User: The target is a DUF995 domain-containing protein from unclassified Hydrogenophilales, and the binder is a nanobody.
Target sequence: MKRLIMFCLLAISGSAWAASPLTTDQVKALIAGNSAAGFADALGKNYTAYYSPDGRLIQLLEGKPRRVGTWKITEDAQFCTKFPSESERCTKVVPAENGEYQRVKDDGMVTNTWKKFTKGNAYKY
Starting nanobody, numbered sequentially along the chain: QVQLVESGGGLVQAGGSLRLSCVVSGSVSGIYQMGWYRQAPGKQRELVAAITNKGSTYYVDSVKGRFTISKDNAKKTVYLQMNSLKPEDTADYFCNLKYLLGRIRSVWGQGTQVTVSS

Structure prediction before any mutation:
Amino acid sequence: MKRLIMFCLLAISGSAWAASPLTTDQVKALIAGNSAAGFADALGKNYTAYYSPDGRLIQLLEGKPRRVGTWKITEDAQFCTKFPSESERCTKVVPAENGEYQRVKDDGMVTNTWKKFTKGNAYKY
Amino acid sequence: QVQLVESGGGLVQAGGSLRLSCVVSGSVSGIYQMGWYRQAPGKQRELVAAITNKGSTYYVDSVKGRFTISKDNAKKTVYLQMNSLKPEDTADYFCNLKYLLGRIRSVWGQGTQVTVSS
């Protein structure tokens, strides 16, 4: 009898192990009007970015000139970025250790890690 | 605790080949992504190759066509086959594992040195 109860409790815990992507509102709360320090996992390079509330994105990737693009969050909580001459790129945002967040494509590739957020436009002070 | 053990580094002449291995030890569920990064003296760490739990692979442009990442799930091992090695490939090579335990967690190996002589 005690074994059956323990087995049922173990079966119930399965869904608690999955990392949940952030909702649209949660992603917006993190980034809209804020600057981020991050790591472009696909490139192996550090960057900083500002995500203006009107959907503009300013990014300074290590070793590159700053560039301006756009960002949006879809109804299904995809965080999308678009830079001139590049395809739009969309990811889910997943919590990581140490208060960080990872941006993950549908195929499981981690493309970016948001490491730290600063209120406001840190680049335009 | 999850640990990564790299092996297969060494000294090789330009044009040669090496195969790096990374063995995952310890109890882990929900392996998400494995990859190889490298760091040359005075440079920042860069991604070399990654393989996802869904089998997708990614490479930095400078190694495409020369390096191949693969995994053996039964041995809990990821490999980096490095062919046509160049002096520019000289670096410490680090295995990275990302896995799920409530949150995405990241583990690094100690590194294995690759030196390519001209």
Structures and outcomes here are all computed; no experiment stands behind them. The first variant is Q33N/K54H/Y58N. In the parent, the side chain of CDR1 Q33 hydrogen-bonds to the backbone of the target's V110. In CDR2, K54 does the same with D106 and lies against D107, while Y58 hydrogen-bonds to K105 and D107 and also covers M109. Do these mutations undermine what the parent already does well?

Reply: Yes, the prediction is that they undermine it, and binding is expected to be worse. The model can't place any of the three new side chains with confidence, so there are no new contacts to weigh. All three replacements are polar but differ in reach, and the blame can't be divided among them. The parent stays as it was.

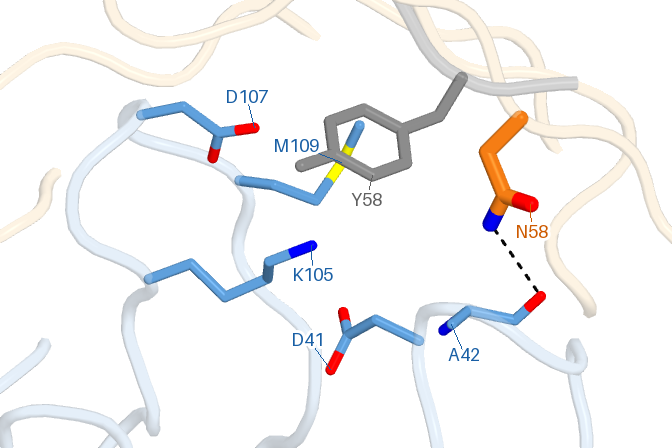
Close-up of Y58N, with the old side chain in gray, the new one in orange and the target's D41, A42, K105, D107 and M109 in blue. The close-ups each come from a single predicted structure, whose polar contacts are dashed; a bond that most other predictions lack is treated as absent in the text.

User: Next is Y58D/R103M. Y58 has the contacts just described, and R103, in CDR3, rests on the target's A96. Which direction does binding move?

Reply: Upward, and by a large margin in the predictions, so this variant becomes the parent. D58 keeps only M109 and gives up the hydrogen bonds to K105 and D107. M103 spreads over P95, A96 and E97. Elsewhere, the binder's Y37 gains a hydrogen bond to D41, which L47 now also touches. A likely reason is that uncharged, greasy methionine suits the P95–A96 surface better than arginine, though the variant doesn't separate the two mutations.

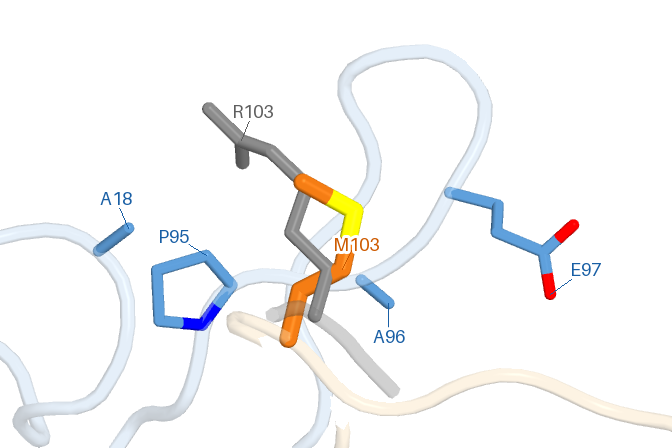
Close-up of R103M, with the target's A18, P95, A96 and E97.

User: Now I31V/M34V/M103I. I31 and M34, both near CDR1, have no steady contact with the target, while M103 covers P95, A96 and E97. Is predicted binding preserved, improved or reduced?

Reply: Preserved: it is modelled as about the same, and the parent stays. V31 and V34 still have no steady contact, and I103 covers the same three residues as methionine did. Y32 loses G108 and V110 and Y37 loses its bond to D41, while T52 picks up D107. The level result probably reflects how alike the swaps are, each trading one hydrophobic side chain for another.

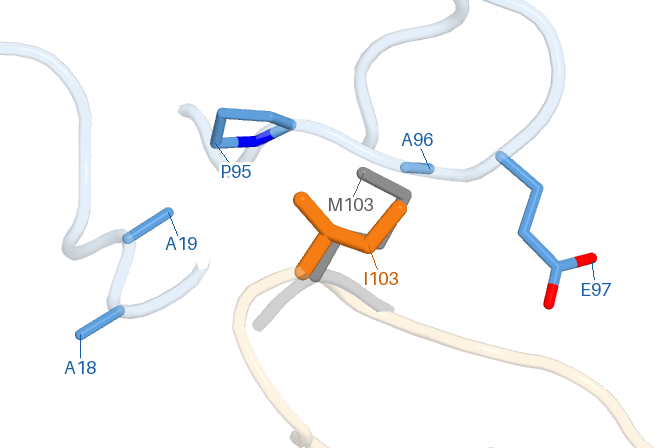
Close-up of M103I, with the target's A18, A19, P95, A96 and E97.

User: Take Y32F/S56G/I104M. CDR1 Y32 lies against V104, G108 and V110. CDR2 S56 hydrogen-bonds to D107 and sits against it. CDR3 I104 pairs backbone to backbone with P95 and E97, and its side chain meets V94 and Q102. Do the mutations undermine the parent's strengths?

Reply: No, the variant is predicted to keep pace, and the parent is unchanged. F32 holds V104 and G108 but not V110. G56 has only slight contact with D107 and M109. M104 keeps both backbone pairings, but its side chain now meets A96. Y37 loses D41, while K54 gains a hydrogen bond to the backbone of D106 and contact with D107. That gain by a positively charged lysine may offset what S56 gave up beside the acidic D107.

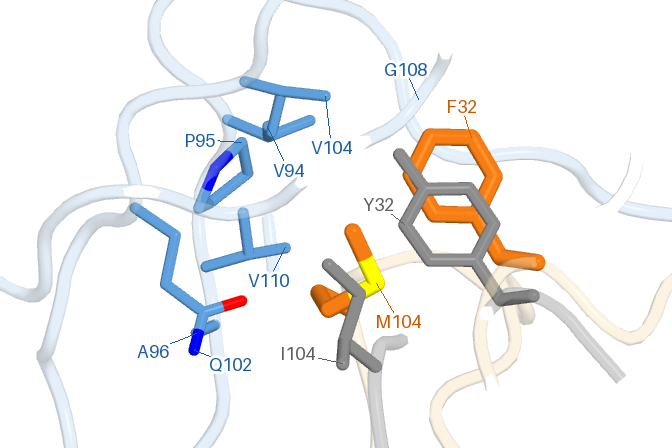
Close-up of I104M and Y32F, with the target's V94, P95, A96, Q102, V104, G108 and V110.

User: Then Y32I/A50F/G102W/R105H. Y32 touches V104, G108 and V110, and A50, in CDR2, sits on M109. In CDR3, G102 has slight contact with A18 and A19, and R105 lies along E97. Which way does binding move?

Reply: Downward, to a plainly worse prediction, so the parent is kept. I32 makes only faint contact with D107, G108 and V110. F50 still meets M109, W102 reaches W17, and H105 both hydrogen-bonds to E97 and rests on it. Q33, T52 and I104 each gain a contact, while Y37 loses D41. The contacts don't explain the drop. The added bulk at 50 and 102 may carry a cost they don't show, but that is only an inference.

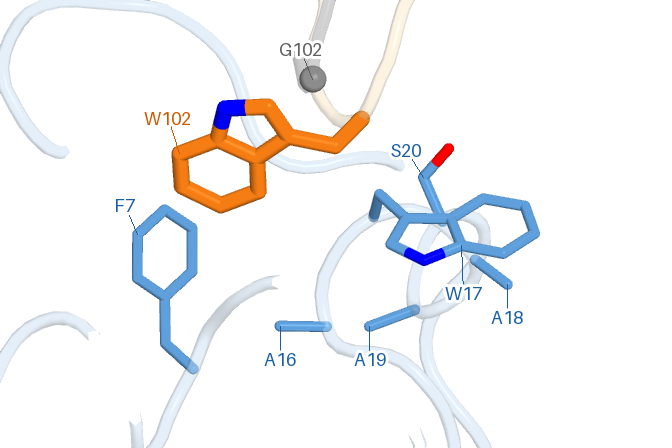
Close-up of G102W, with the target's F7, A16, W17, A18, A19 and S20.

User: What about K98N/I104L, both in CDR3? K98 lies against V110; I104 meets V94 and Q102 and pairs through its backbone with P95 and E97. Is predicted binding preserved, improved or reduced?

Reply: Reduced, and heavily, so the parent stays. Neither N98 nor L104 is placed with confidence. Leucine is as greasy as isoleucine and much the same size, so the scale of the predicted loss isn't explained by the contacts, and the two mutations can't be told apart.

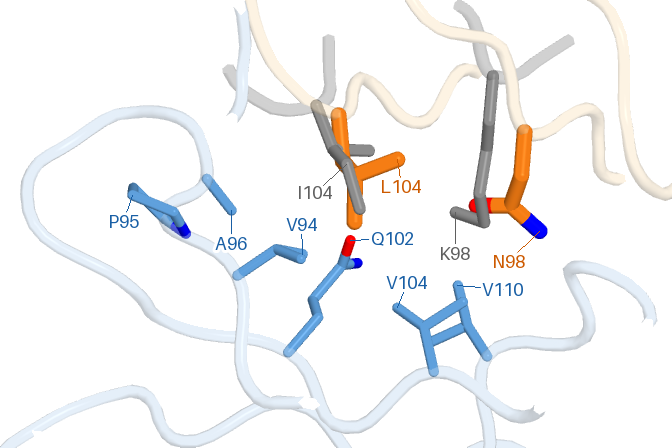
Close-up of I104L and K98N, with the target's V94, P95, A96, Q102, V104 and V110.

User: Now three CDR1 mutations, G30N/Y32L/Q33N. G30 has no steady contact. Y32 touches V104, G108 and V110, and Q33 covers M109 and hydrogen-bonds to the backbone of V110. Do they undermine the parent?

Reply: No, they build on it: binding is predicted to be far better, and this variant becomes the parent. N30 still touches nothing steadily, L32 keeps only G108, and the side chain of N33 now hydrogen-bonds to the backbone of G108. T52 gains D107 and I104 gains A96, but Y37 loses D41, L47 loses A42 and K98 loses V110. The contacts alone don't account for so large a gain, and no single mutation can claim it.

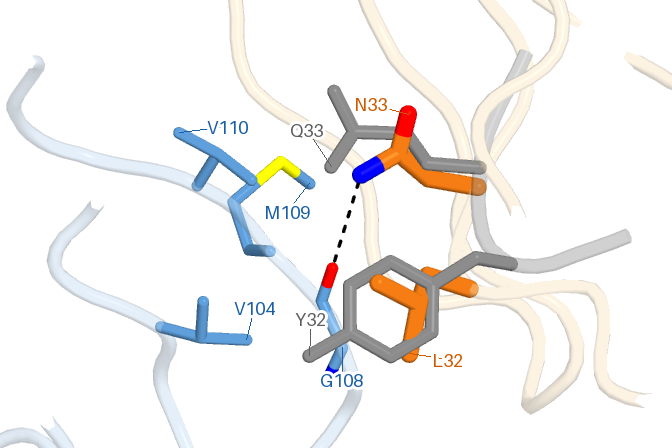
Close-up of Y32L and Q33N, with the target's V104, G108, M109 and V110.

User: From that parent, N33P/T57I/I104V/S106L. N33 bonds to the backbone of G108, and CDR2 T57 has slight contact with M109. I104 meets V94, A96 and Q102 and pairs with P95, while S106, in CDR3, lightly touches E97. Which direction does binding move?

Reply: Downward, and steeply, in the predictions; the parent remains. None of the four new residues is placed with confidence. One likely contributor is proline, whose side chain can't form the hydrogen bond that N33 makes, but the other mutations may matter as much.

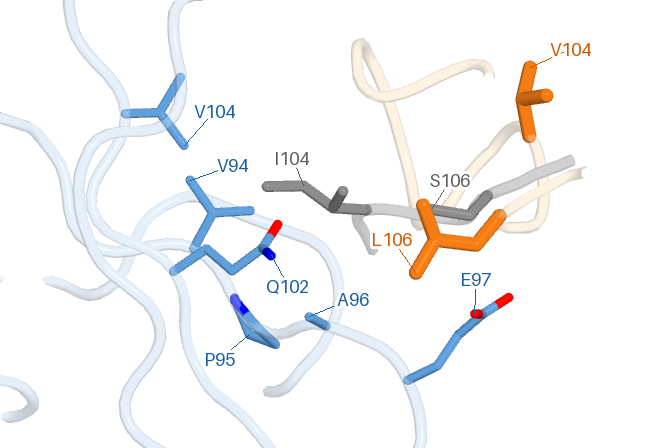
Close-up of I104V and S106L, the variant laid onto the earlier design's pose, with the target's V94, P95, A96, E97, Q102 and V104.

User: N33D/S56Y/M103W/R105L, then. N33 bonds to G108's backbone and S56 to D107. M103 covers P95, A96 and E97, and R105 lies on E97. Is predicted binding preserved, improved or reduced?

Reply: Reduced, again by a large margin, and the parent doesn't change. No new side chain gets a trustworthy position. Charge offers a plausible reason: N33D adds a negative charge to a binder facing D107 and E97, and R105L removes a positive one. The bulkier Y56 and W103 can't be cleared, though.

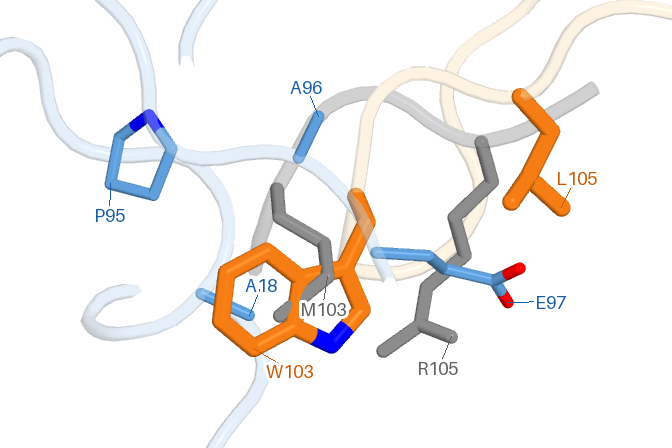
Close-up of M103W and R105L, with the target's A18, P95, A96 and E97.

User: S56D/I104T is a smaller set. S56 hydrogen-bonds to D107; I104 meets V94, A96 and Q102 and pairs with P95. Does it undermine the parent?

Reply: Yes, the model has it undermining the parent severely, so the parent holds. D56 sits against D107, bringing two negative charges together. T104 keeps the P95 pairing and V94 and adds a hydrogen bond to Q102, but loses A96. K98 regains V110. Repulsion between the two aspartates is the likeliest reason, though I104T may share in the loss.

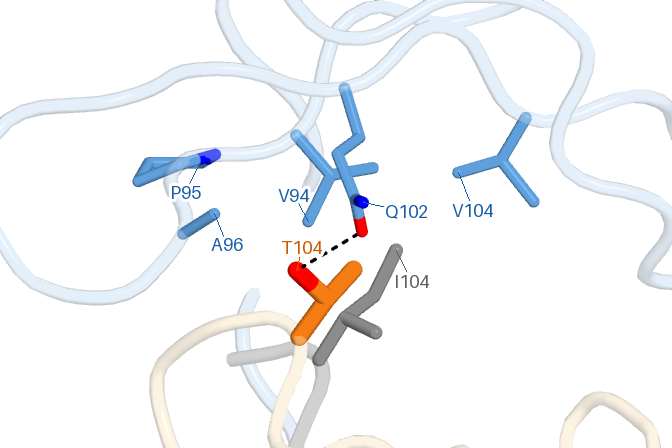
Close-up of I104T, with the target's V94, P95, A96, Q102 and V104.

User: Now four in CDR2: T52D/S56G/D58G/Y59R. T52 lies against D107, G108 and M109, S56 bonds to D107, D58 touches M109, and Y59 has slight contact with A42. Which way does binding go?

Reply: Downward, far below the parent in the predictions, and the parent stays. None of the four replacements is confidently placed. T52D would put a negative charge where threonine met D107, which probably hurts, but the variant doesn't isolate it.

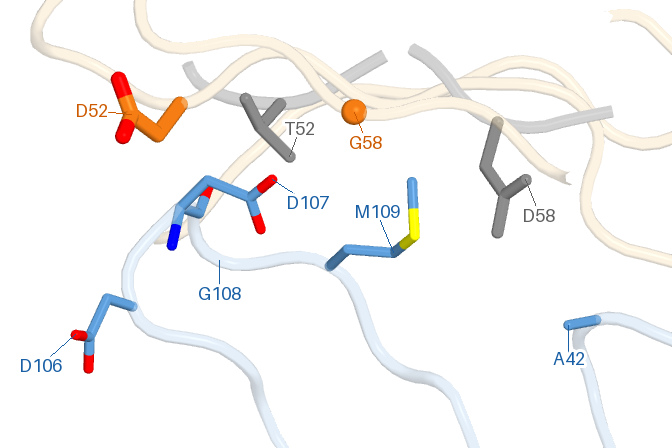
Close-up of T52D and D58G, with the target's A42, D106, D107, G108 and M109.

User: D58L/I104R: D58 touches M109, and I104 has the same contacts as before. Is predicted binding preserved, improved or reduced?

Reply: Reduced, and by a lot, so the parent is kept. On paper the contacts look rich. L58 meets A42 and M109, and R104 keeps the P95 pairing, touches A96 and Q102, hydrogen-bonds to Q102 and forms a salt bridge with E97. It loses V94, however, and L47 loses D41. The likely cost is a long, charged side chain where a compact greasy one sat, though D58L is not ruled out.

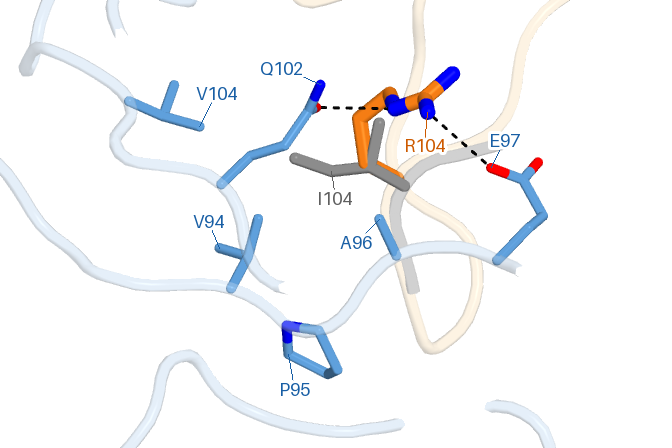
Close-up of I104R, with the target's V94, P95, A96, E97, Q102 and V104.

User: L32G/K98V/G102P. L32 rests on G108, K98 lightly touches Q102 and V110, and G102 pairs backbone to backbone with A19. Do these undermine the parent?

Reply: Yes, they are expected to undermine it badly, and the parent is unchanged. None of the new residues has a reliable position. Proline's stiff backbone has less capacity for hydrogen bonding than glycine's, so the A19 pairing may well be lost, but the other two mutations could also contribute.

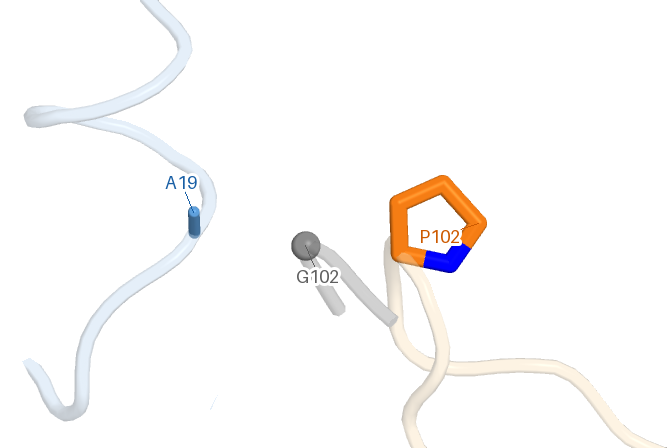
Close-up of G102P, the variant laid onto the earlier design's pose, with the target's A19.

User: Y59V/L100V: Y59 has slight contact with A42, and CDR3 L100 has slight contact with V94. Which direction does binding move?

Reply: Nowhere much; it is predicted to stay flat, and the parent remains. Neither valine has a steady contact with the target. The likely reason is that the old residues contributed little there to begin with.

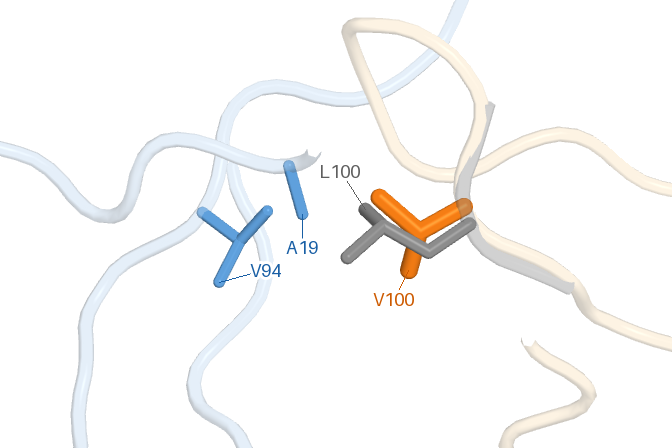
Close-up of L100V, with the target's A19 and V94.

User: And N33Q/K54V/L101R/M103I? N33 bonds to G108's backbone, K54 has slight contact with D106 and D107, CDR3 L101 touches nothing steadily, and M103 covers P95, A96 and E97. Is predicted binding preserved, improved or reduced?

Reply: Improved, by a plain margin, so this variant becomes the parent. The side chain of Q33 hydrogen-bonds to the backbone of V110 and also lies against that residue. V54 rests on D107, R101 still has no steady contact, and I103 covers what methionine did. T52 gains a hydrogen bond to D107's backbone, K98 regains V110, and the backbone of S106 bonds to E97. Glutamine's extra length probably helps it reach V110, but the gain belongs to the set.

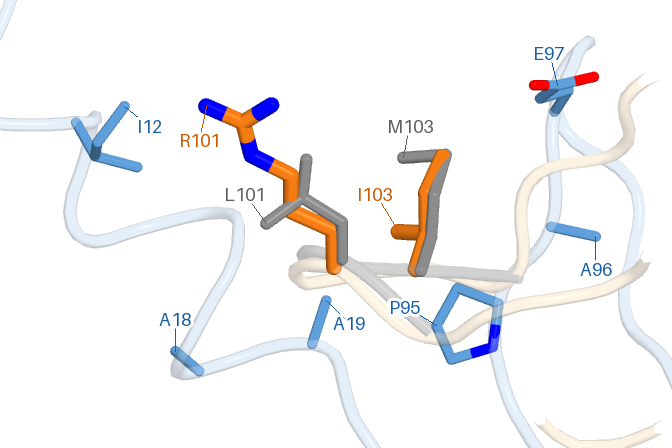
Close-up of M103I and L101R, with the target's I12, A18, A19, P95, A96 and E97.

User: Which design is the overall best, and what does this target want from a binder?

Reply: The last variant is the overall best, predicted to be far better than the start. It carries G30N, Y32L, K54V, Y58D, L101R and R103I.
Final nanobody: QVQLVESGGGLVQAGGSLRLSCVVSGSVSNILQMGWYRQAPGKQRELVAAITNVGSTDYVDSVKGRFTISKDNAKKTVYLQMNSLKPEDTADYFCNLKYLRGIIRSVWGQGTQVTVSS

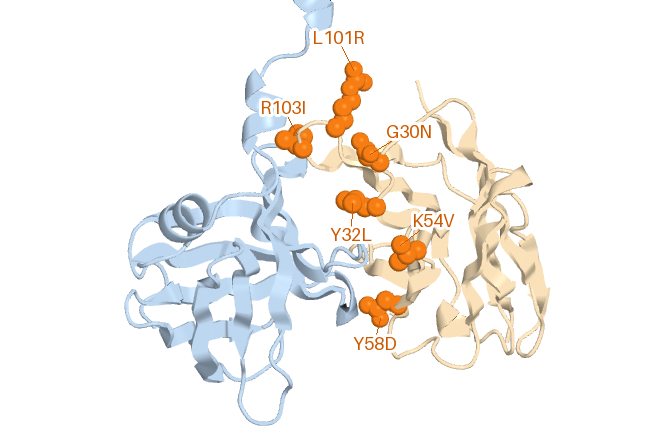
The whole final complex, target in pale blue and binder in pale orange, with the side chains that differ from the start as orange spheres.

The predictions favor a CDR3 that runs along the target's V94–E97 strand. Position 104 wants isoleucine: methionine kept pace, while leucine, valine, threonine and arginine all appeared in far weaker variants, each alongside other mutations. Position 103 favors a mid-sized greasy residue, methionine or isoleucine, over P95 and A96. R105 suits the acidic E97, and G102 seems best left alone, since tryptophan and proline both came with losses.

Around D107–V110, position 33 wants an uncharged polar side chain that can bond to the target's backbone; glutamine is in the best design, and asparagine had mixed results. T52 and S56 are small and polar beside D107, and aspartate at either coincided with a large predicted loss. D58 shows that a negative charge is not barred everywhere in CDR2. Leucine at 32 and valine at 54 fit the best design, though neither was tested alone.

What to avoid, then, is new negative charge close to D107, proline at 33 or 102, and charge or lost bulk at 104. Because most mutations came in groups, these are leanings rather than rules.